Mutating a nanobody against a putative redoxin

The target is a putative redoxin from Actinomycetes, possibly a single domain of it: MDSTQTPTVTLITKPGCHLCTLARDVVVRVTGELGVGFEEQSLPDIADPDPMWWEQIPVTLIDGETHDYWRVSERRLRSELSQRMGTARSA

The starting nanobody, numbered sequentially like the target, is: QVQLVESGGGLVQSGDSLRLSCTASGRTSSIGLMGWYRQAPGKRRELVADIMKGGRTDYADSVKGRFTISRDNTKDTVYLQMNSLKPEDTAVYYCNAFDSRYHTEYWGKGTQVTVSS

Computed backbone of the complex, before any changes:
């Protein structure tokens, strides 16, 4: 049984969002390569969202904390996830 | 509703500098992100650098330390200072803008940058 926790990436999107498709491609690839959890949430369906998110879509969260918005850098996302996986392993 | 006009491309030698500009016109008040992409023959268009209205920047690894993006929000203009140019920087450079209110991307027509060895 592996007790190592892995982070979860959440992508906040909305219907008809062109940048969301670009961000999703990056997030899906990186999370798939690292074996990290991925989920997508539609902003209109979120109760009491951060009011800034309405103009920041797509928003990338790692374990509920904002990592990036509008764009997501593969390099920065991979680096942050790898660091969190290393930190969780050490703890 | 937004037009992007690039300028500043050209032919230079390896090691030279160039500065690209891109001015947005039209309904620009909700343009939250502007940047530069490039496409070399036979390659996919790739992000070079972008900058948010609030000033946060991001760069491709291949240009980090050599290129600097900046933005003048009063003129709706973004600049790309390209130093220490290499032949592999040869590409058409496209201005890109994202309108956060309408969630719409706009693209310029592109400007050629050619770096000879």
């Amino acid at each position: 049984m592996d007790s190592t926790q892995t982070p979860t990436v959440t992508l906040i999107t909305k219907p008809g969002c062109h940048l969301c498709t670009l961000a999703r491609d990056v997030v899906v690839r990186v999370t798939g390569e690292l074996g990290v959890g991925f989920e997508e949430q539609s902003l209109p369906d979120i109760a009491d969202p951060d009011p800034m998110w309405w103009e920041q879509i797509p928003v990338t969260l790692i374990d509920g904390e904002t990592h990036d918005y509008w764009r997501v850098s593969e390099r920065r996302l991979r680096s942050e996830l790898s660091q969190r996986m290393g930190t969780a392993r050490s703890a | 509703q937004v037009q992007l006009v690039e300028s500043g491309g050209g032919l230079v030698q390896s090691g030279d500098s160039l500065r690209l500009s891109c001015t947005a016109s039209g309904r620009t008040s909700s343009i939250g992100l502007m940047g530069w992409y490039r496409q070399a023959p036979g390659k996919r268009r790739e992000l070079v650098a972008d900058i948010m209205k609030g000033g946060r920047t991001d760069y491709a690894d291949s240009v980090k330390g050599r290129f600097t993006i900046s933005r003048d929000n009063t003129k709706d203009t973004v600049y790309l200072q390209m130093n220490s140019l290499k032949p592999e920087d040869t590409a058409v450079y496209y201005c890109n803008a994202f309108d956060s209110r309408y969630h719409t991307e706009y693209w310029g027509k592109g400007t050629q940058v050619t770096v000879s060895s």

All structures and binding outcomes described here are computed rather than measured.

The first trial changes the binder's Leu33 to Trp. This CDR1 leucine rests against Trp70 and Arg71 in a loop of the target. The mutant is predicted to bind less well than the starting design, which remains the incumbent, the best design so far. The model cannot place the mutant with confidence, so its contacts are unknown, but the double ring of tryptophan may be too bulky here.

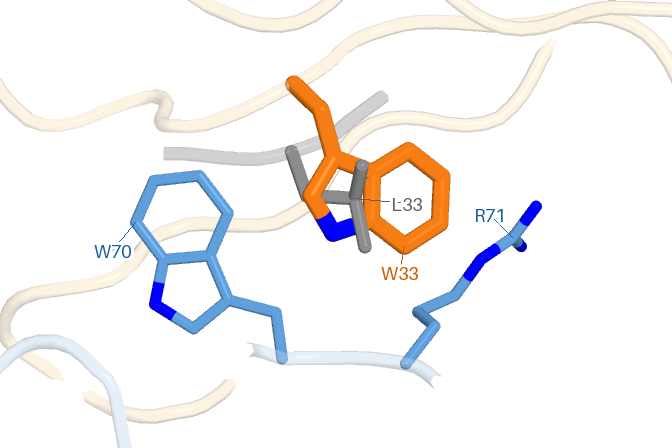
Leu33 to Trp beside target Trp70 and Arg71, with the old side chain gray, the new one orange and target residues blue. Each close-up shows one of several predicted models, with close polar atoms joined by dashes; the discussion ignores those that don't recur across predictions.

The second trial changes the same Leu33 to Glu, putting a charge where leucine meets the target's Trp70 and Arg71. Predicted affinity is compromised, and no reliable pose emerges. Although glutamate could in principle pair with an arginine, giving up a nonpolar surface beside Trp70 probably costs more.

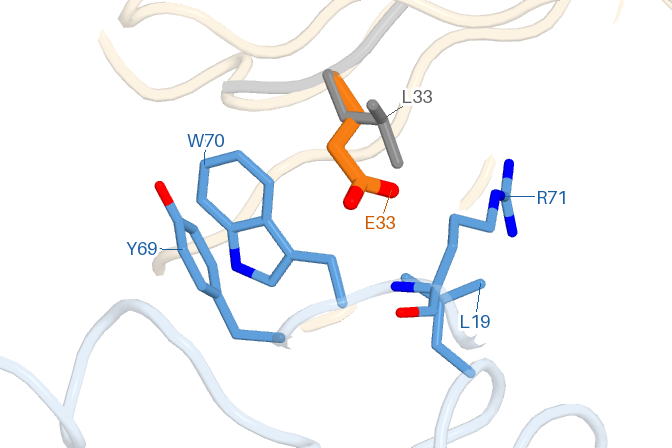
Leu33 to Glu, laid onto the incumbent's pose, near target Leu19, Trp70 and Arg71.

The third trial combines Leu33 to Phe, Asp58 to Gly and Glu105 to Arg. Besides the leucine, these replace a CDR2 aspartate that grazes the target's Ser73, Arg75 and Arg76, and a CDR3 glutamate that touches its Leu19 and forms a salt bridge with its Arg71. The modeled complex is destabilized and its geometry uncertain. Arg105 might repel Arg71, but the three effects cannot be separated.

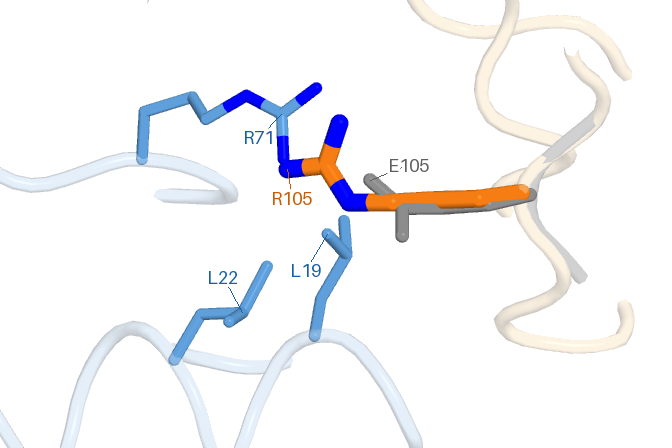
Glu105 to Arg, laid onto the incumbent's pose, near target Leu19, Leu22 and Arg71.

The fourth trial changes Asp58 to Gln alone, at the binder's light contact with target Ser73, Arg75 and Arg76. The prediction places it below the incumbent. No dependable pose is found, and the aspartate's slight contacts do not explain the loss.

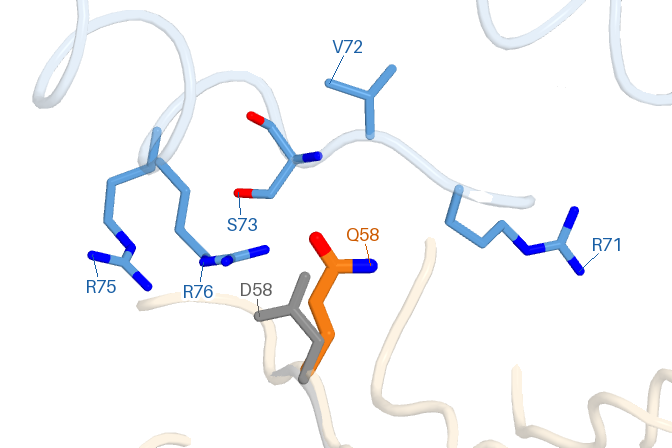
Asp58 to Gln, laid onto the incumbent's pose, near target Ser73, Arg75 and Arg76.

The fifth trial brings together Arg56 to Gly, Asp58 to Ser and His103 to Tyr. In CDR2, Arg56 forms a salt bridge with the target's Asp68 while lying near its like-charged Arg76, and Asp58 skims the same area. In CDR3, His103 lies against target Lys14 and Ile57. Expected affinity falls, and the binding mode is unresolved. Removing the bridge to Asp68 may contribute, though no single mutation can be blamed.

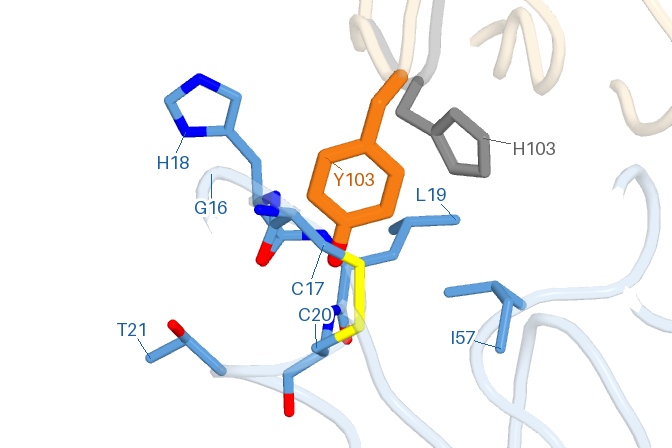
His103 to Tyr, laid onto the incumbent's pose, near target Cys17, His18, Leu19 and Ile57.

The sixth trial changes Leu33 to Val, shortening the side chain that meets the target's Trp70 and Arg71. When this is modeled, the complex is less stable and has no trustworthy arrangement. Valine is still hydrophobic, but it may not reach far enough to cover those residues.

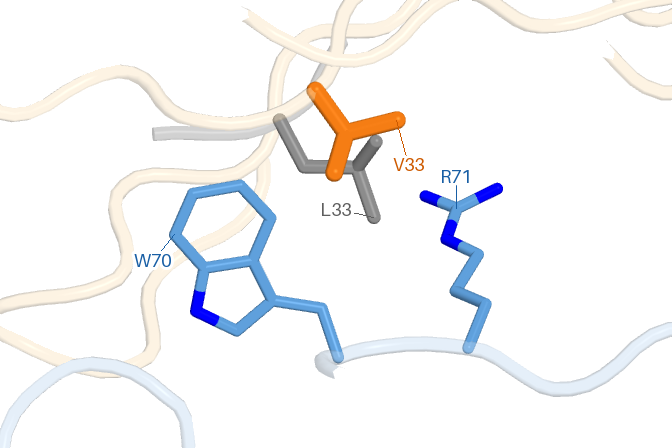
Leu33 to Val beside target Trp70 and Arg71.

The seventh trial changes Ser100 to Asp in CDR3, where the serine sits against the target's Glu55 and Trp70. The mutant falls behind the incumbent in predicted binding. Its contacts cannot be established, but a carboxylate next to Glu55 would plausibly be repelled.

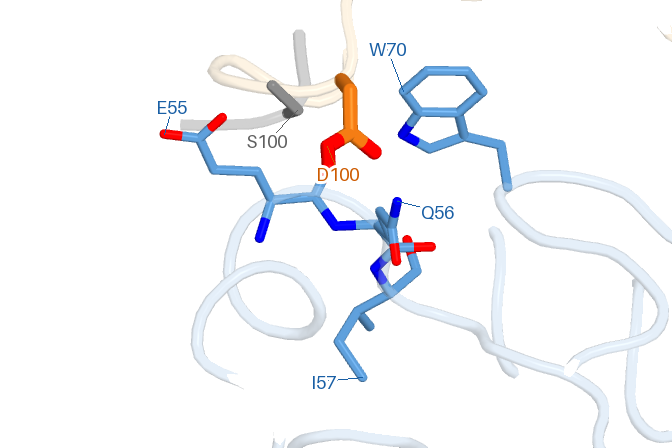
Ser100 to Asp near target Glu55, Ile57 and Trp70.

The eighth trial changes Ser100 to Glu, offering a longer acid to the same target pair, Glu55 and Trp70. Computed affinity is weakened, again without a settled pose. The matching results for two acids suggest that negative charge is unwelcome at either length.

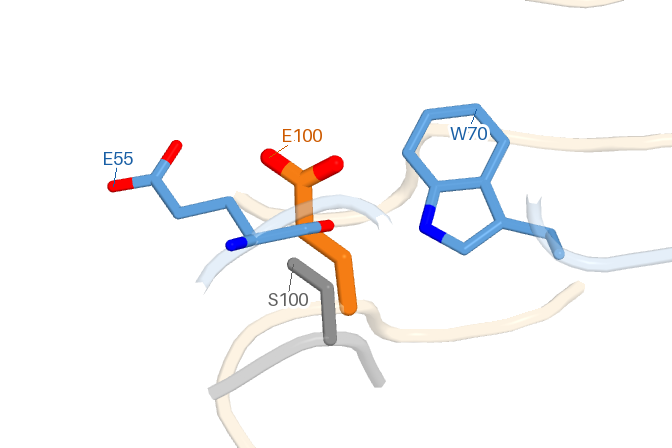
Ser100 to Glu beside target Glu55 and Trp70.

The ninth trial changes Asp50 to Glu, lengthening a CDR2 residue that forms a salt bridge with the target's Arg71. The complex is predicted to be destabilized, and the model is unsure where the binder sits. The charge is retained, so the likely problem is geometry: one more methylene could push the carboxylate out of register with the arginine.

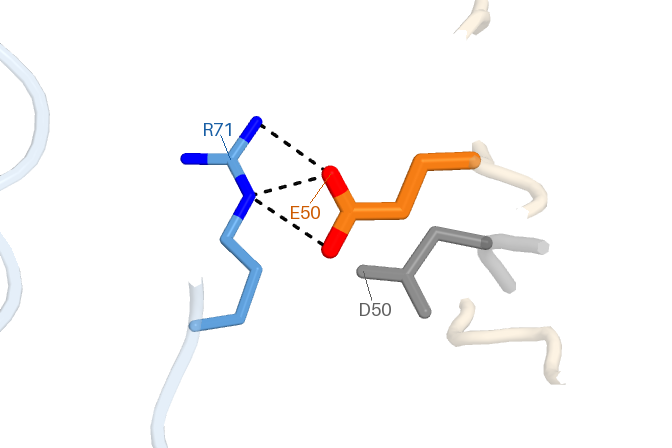
Asp50 to Glu beside target Arg71.

The tenth trial changes Glu105 to Trp, replacing the binder's contact with target Leu19 and another salt bridge to Arg71. The calculation ranks it beneath the incumbent and gives no credible pose. A large neutral ring cannot supply the charge pairing and may also crowd the helix that carries Leu19.

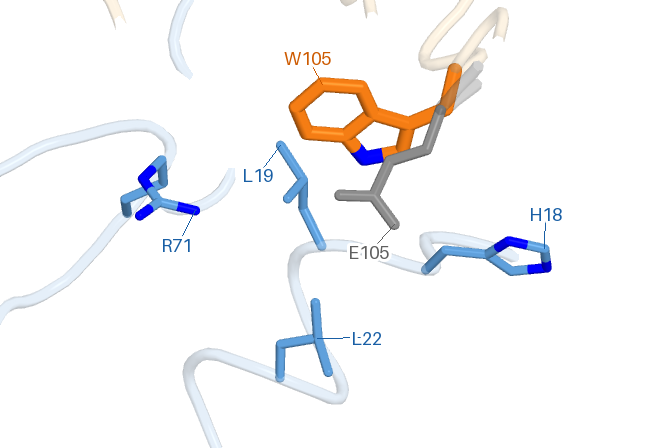
Glu105 to Trp near target His18, Leu19, Leu22 and Arg71.

The eleventh trial changes Arg56 to Tyr, at the position that pairs with the target's Asp68 and lies close to its Arg76. Predicted affinity drops, with the placement left in doubt. The attraction to Asp68 seems to be worth more than any relief from the repulsion by Arg76.

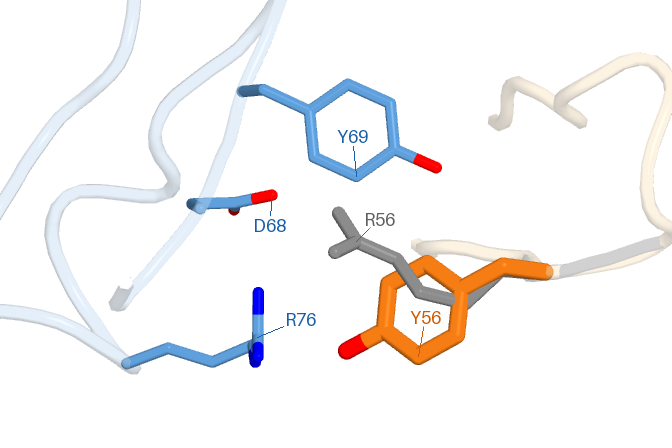
Arg56 to Tyr, laid onto the incumbent's pose, near target Asp68, Tyr69 and Arg76.

The twelfth trial changes Met52 to His in CDR2, where methionine leans on the target's Trp70. Modeling gives a less stable complex whose contacts cannot be trusted. A short, rigid imidazole may be unable to follow the tryptophan's surface as a long, flexible chain does.

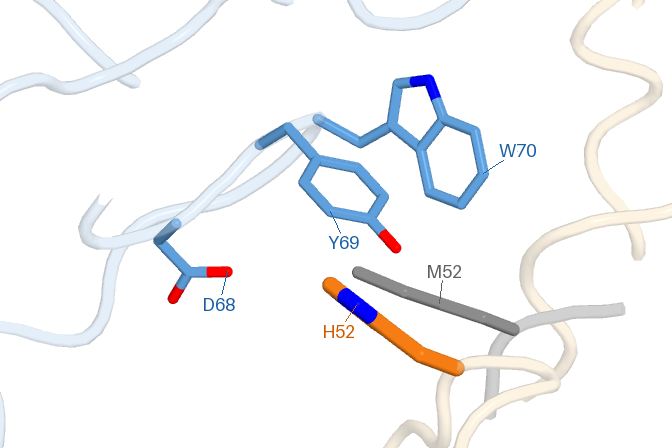
Met52 to His near target Asp68, Tyr69 and Trp70.

The thirteenth trial changes Asp58 to Arg, reversing the charge that brushes the target's Ser73, Arg75 and Arg76. It is predicted to trail the incumbent. The pose is undetermined, but another positive charge among the target's arginines is a plausible liability.

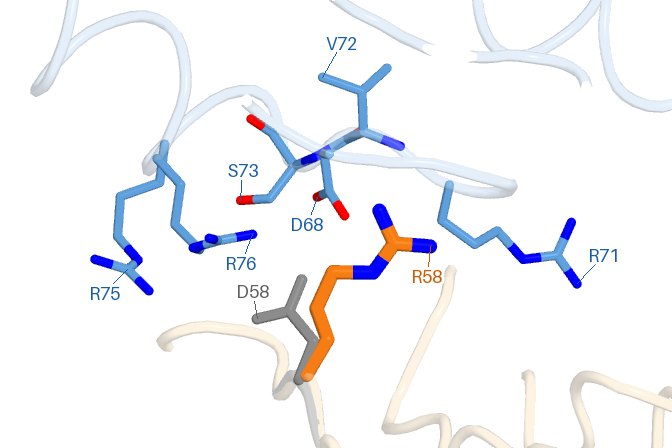
Asp58 to Arg, laid onto the incumbent's pose, near target Arg71, Arg75 and Arg76.

The fourteenth trial combines Leu33 to Phe, Ser100 to Glu and Glu105 to Pro. The original residues touch the target at Trp70 and Arg71, at Glu55 and Trp70, and at Leu19 and Arg71, respectively. Expected affinity is reduced, and no clear binding mode appears. Glu100 is unfavorable by itself and could account for this, so little is learned about the other two.

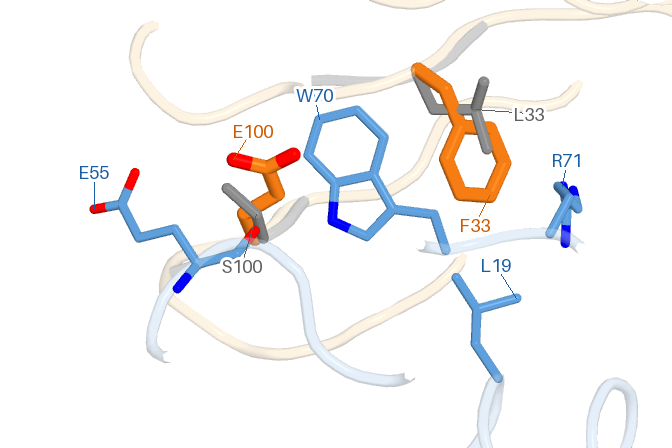
Ser100 to Glu and Leu33 to Phe, laid onto the incumbent's pose, near target Leu19, Glu55, Trp70 and Arg71.

The fifteenth trial changes Phe98 to Met, replacing a CDR3 ring that contacts both Leu19 and Trp70 of the target. The computed complex loses stability and cannot be positioned reliably. Methionine is nonpolar too, but it probably lacks the broad, rigid face needed to span these residues.

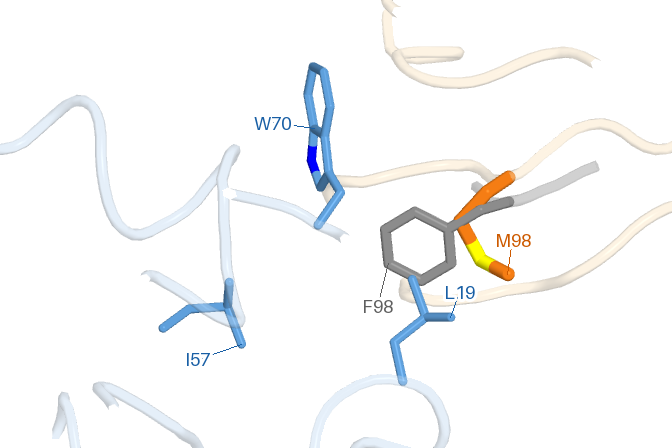
Phe98 to Met near target Leu19, Ile57 and Trp70.

The sixteenth trial changes Gly32 to Leu in CDR1, where glycine makes only glancing contact with the target's Trp70. The prediction puts it below the incumbent, without a convincing pose. There may be no room for a side chain, or the loop may need a backbone shape that glycine allows.

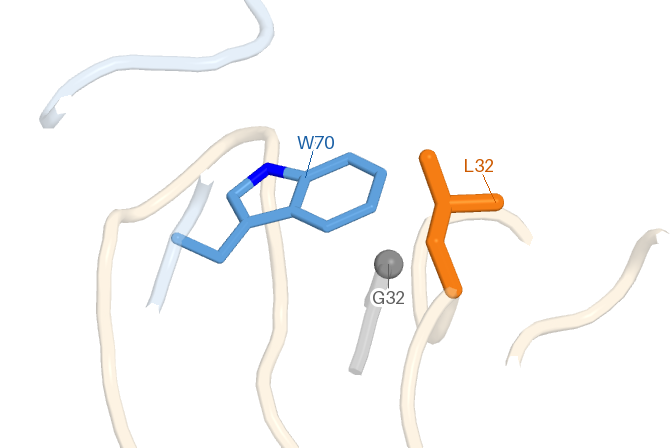
Gly32 to Leu beside target Trp70.

The seventeenth trial changes Leu33 to Phe alone, at the contact with the target's Trp70 and Arg71. Predicted affinity is improved, and this design becomes the incumbent. Phe33 keeps both contacts and also reaches target Leu19, while the binder's Asp58 gains a salt bridge with target Arg76. A single aromatic ring appears to fill a space that leucine and valine underfill, tryptophan overfills and glutamate suits poorly. The losses in the third and fourteenth trials therefore probably come from the accompanying mutations.

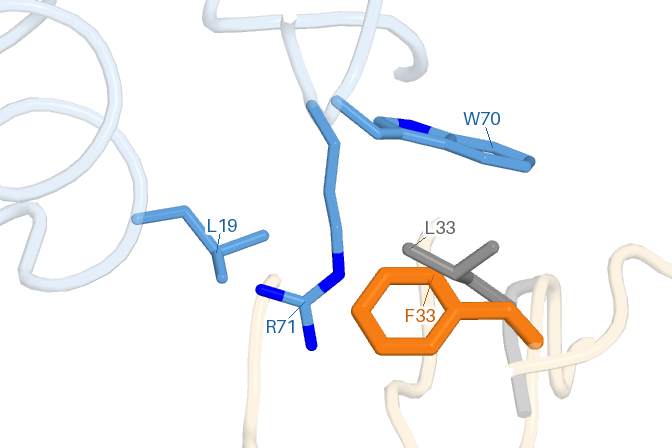
Leu33 to Phe beside target Leu19, Trp70 and Arg71.

The eighteenth trial adds Met52 to Arg, Ser100 to Pro and Arg101 to Lys to the Phe33 design. Met52 rests on the target's Trp70, Ser100 meets its Glu55 and Trp70, and Arg101 in CDR3 just grazes its Glu55. The modeled complex is greatly stabilized, and all three mutations are carried forward.

Arg52 still lies against Trp70 and adds a salt bridge with target Asp68 and a hydrogen bond to the backbone of target Tyr69. Pro100 and Lys101 keep their predecessors' contacts, and the binder's framework Asp61 now touches target Arg75. Arginine plausibly offers the long chain that histidine lacks, with a charged tip suited to Asp68, while proline may stiffen CDR3 without bringing an acid near Glu55. None is tested alone, so the gain belongs to the set.

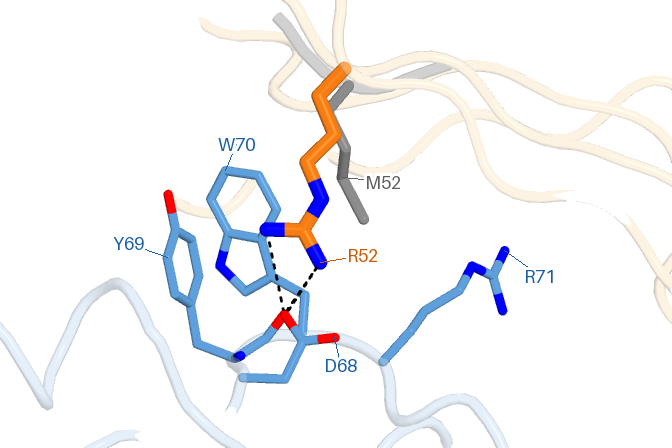
Met52 to Arg near target Asp68, Tyr69, Trp70 and Arg71.

The nineteenth trial changes Asp58 to Gln in this new incumbent, where the aspartate forms a salt bridge with the target's Arg76. The prediction places the mutant above the incumbent, and it is kept. Gln58 only brushes target Arg71 and Ser73. The salt bridge is gone, as is the contact between binder Asp61 and target Arg75, so the contacts do not explain the gain. The same mutation is unfavorable in the fourth trial, which suggests that its effect depends on the surrounding sequence.

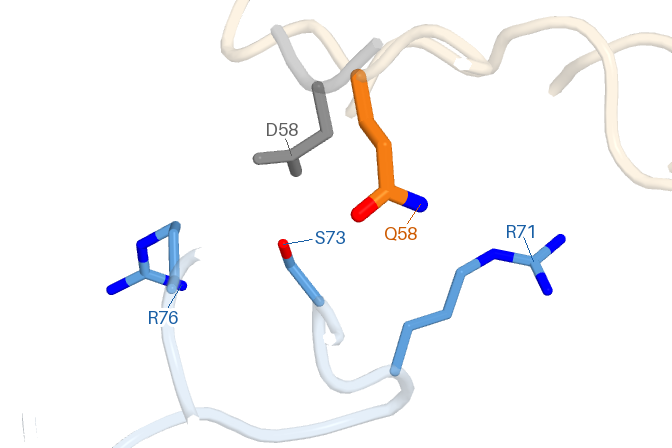
Asp58 to Gln near target Arg71, Ser73 and Arg76.

This last design is the best overall, carrying Phe33, Arg52, Gln58, Pro100 and Lys101. It is predicted to bind far better than the start, although its modeled interface is only moderately certain. Its sequence is: QVQLVESGGGLVQSGDSLRLSCTASGRTSSIGFMGWYRQAPGKRRELVADIRKGGRTQYADSVKGRFTISRDNTKDTVYLQMNSLKPEDTAVYYCNAFDPKYHTEYWGKGTQVTVSS

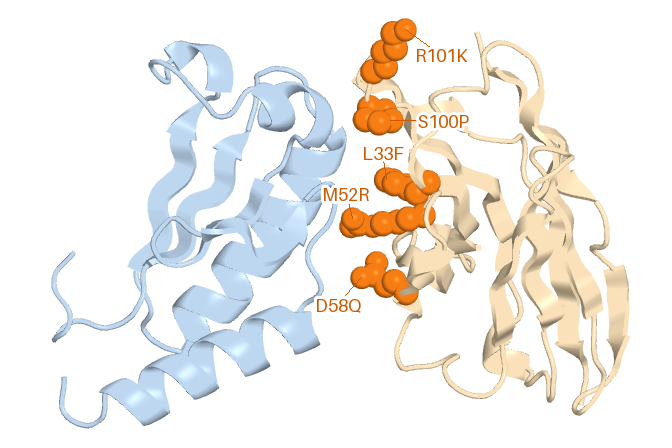
The final complex, with the target pale blue, the binder pale orange and the side chains that differ from the start as orange spheres.

The predictions favor a binder built around the target's Trp70 and Arg71. Trp70 and nearby Leu19 suit nonpolar cover, supplied by phenylalanines at binder positions 33 and 98. Arg71 suits a short acid at position 50, supported by hydrogen bonds from framework Tyr37 and CDR3 Asn96 and by packing from framework Leu47. The target's Asp68 draws positive charge, with arginines at binder positions 52 and 56 both pairing with it. At the edges, the binder's Pro100 meets Glu55 and Trp70, His103 meets Lys14 and Ile57, and Glu105 rests on His18 and Leu19, no longer bridging to Arg71.

The predictions disfavor tryptophan, valine or glutamate at binder position 33, leucine at 32, a longer acid at 50, histidine at 52, and loss of the arginine at 56 or the ring at 98. They also argue against acids at 100, tryptophan at 105 and arginine at 58. These substitutions are tried only in the starting design, and position 58 shows that a preference can reverse once other residues change.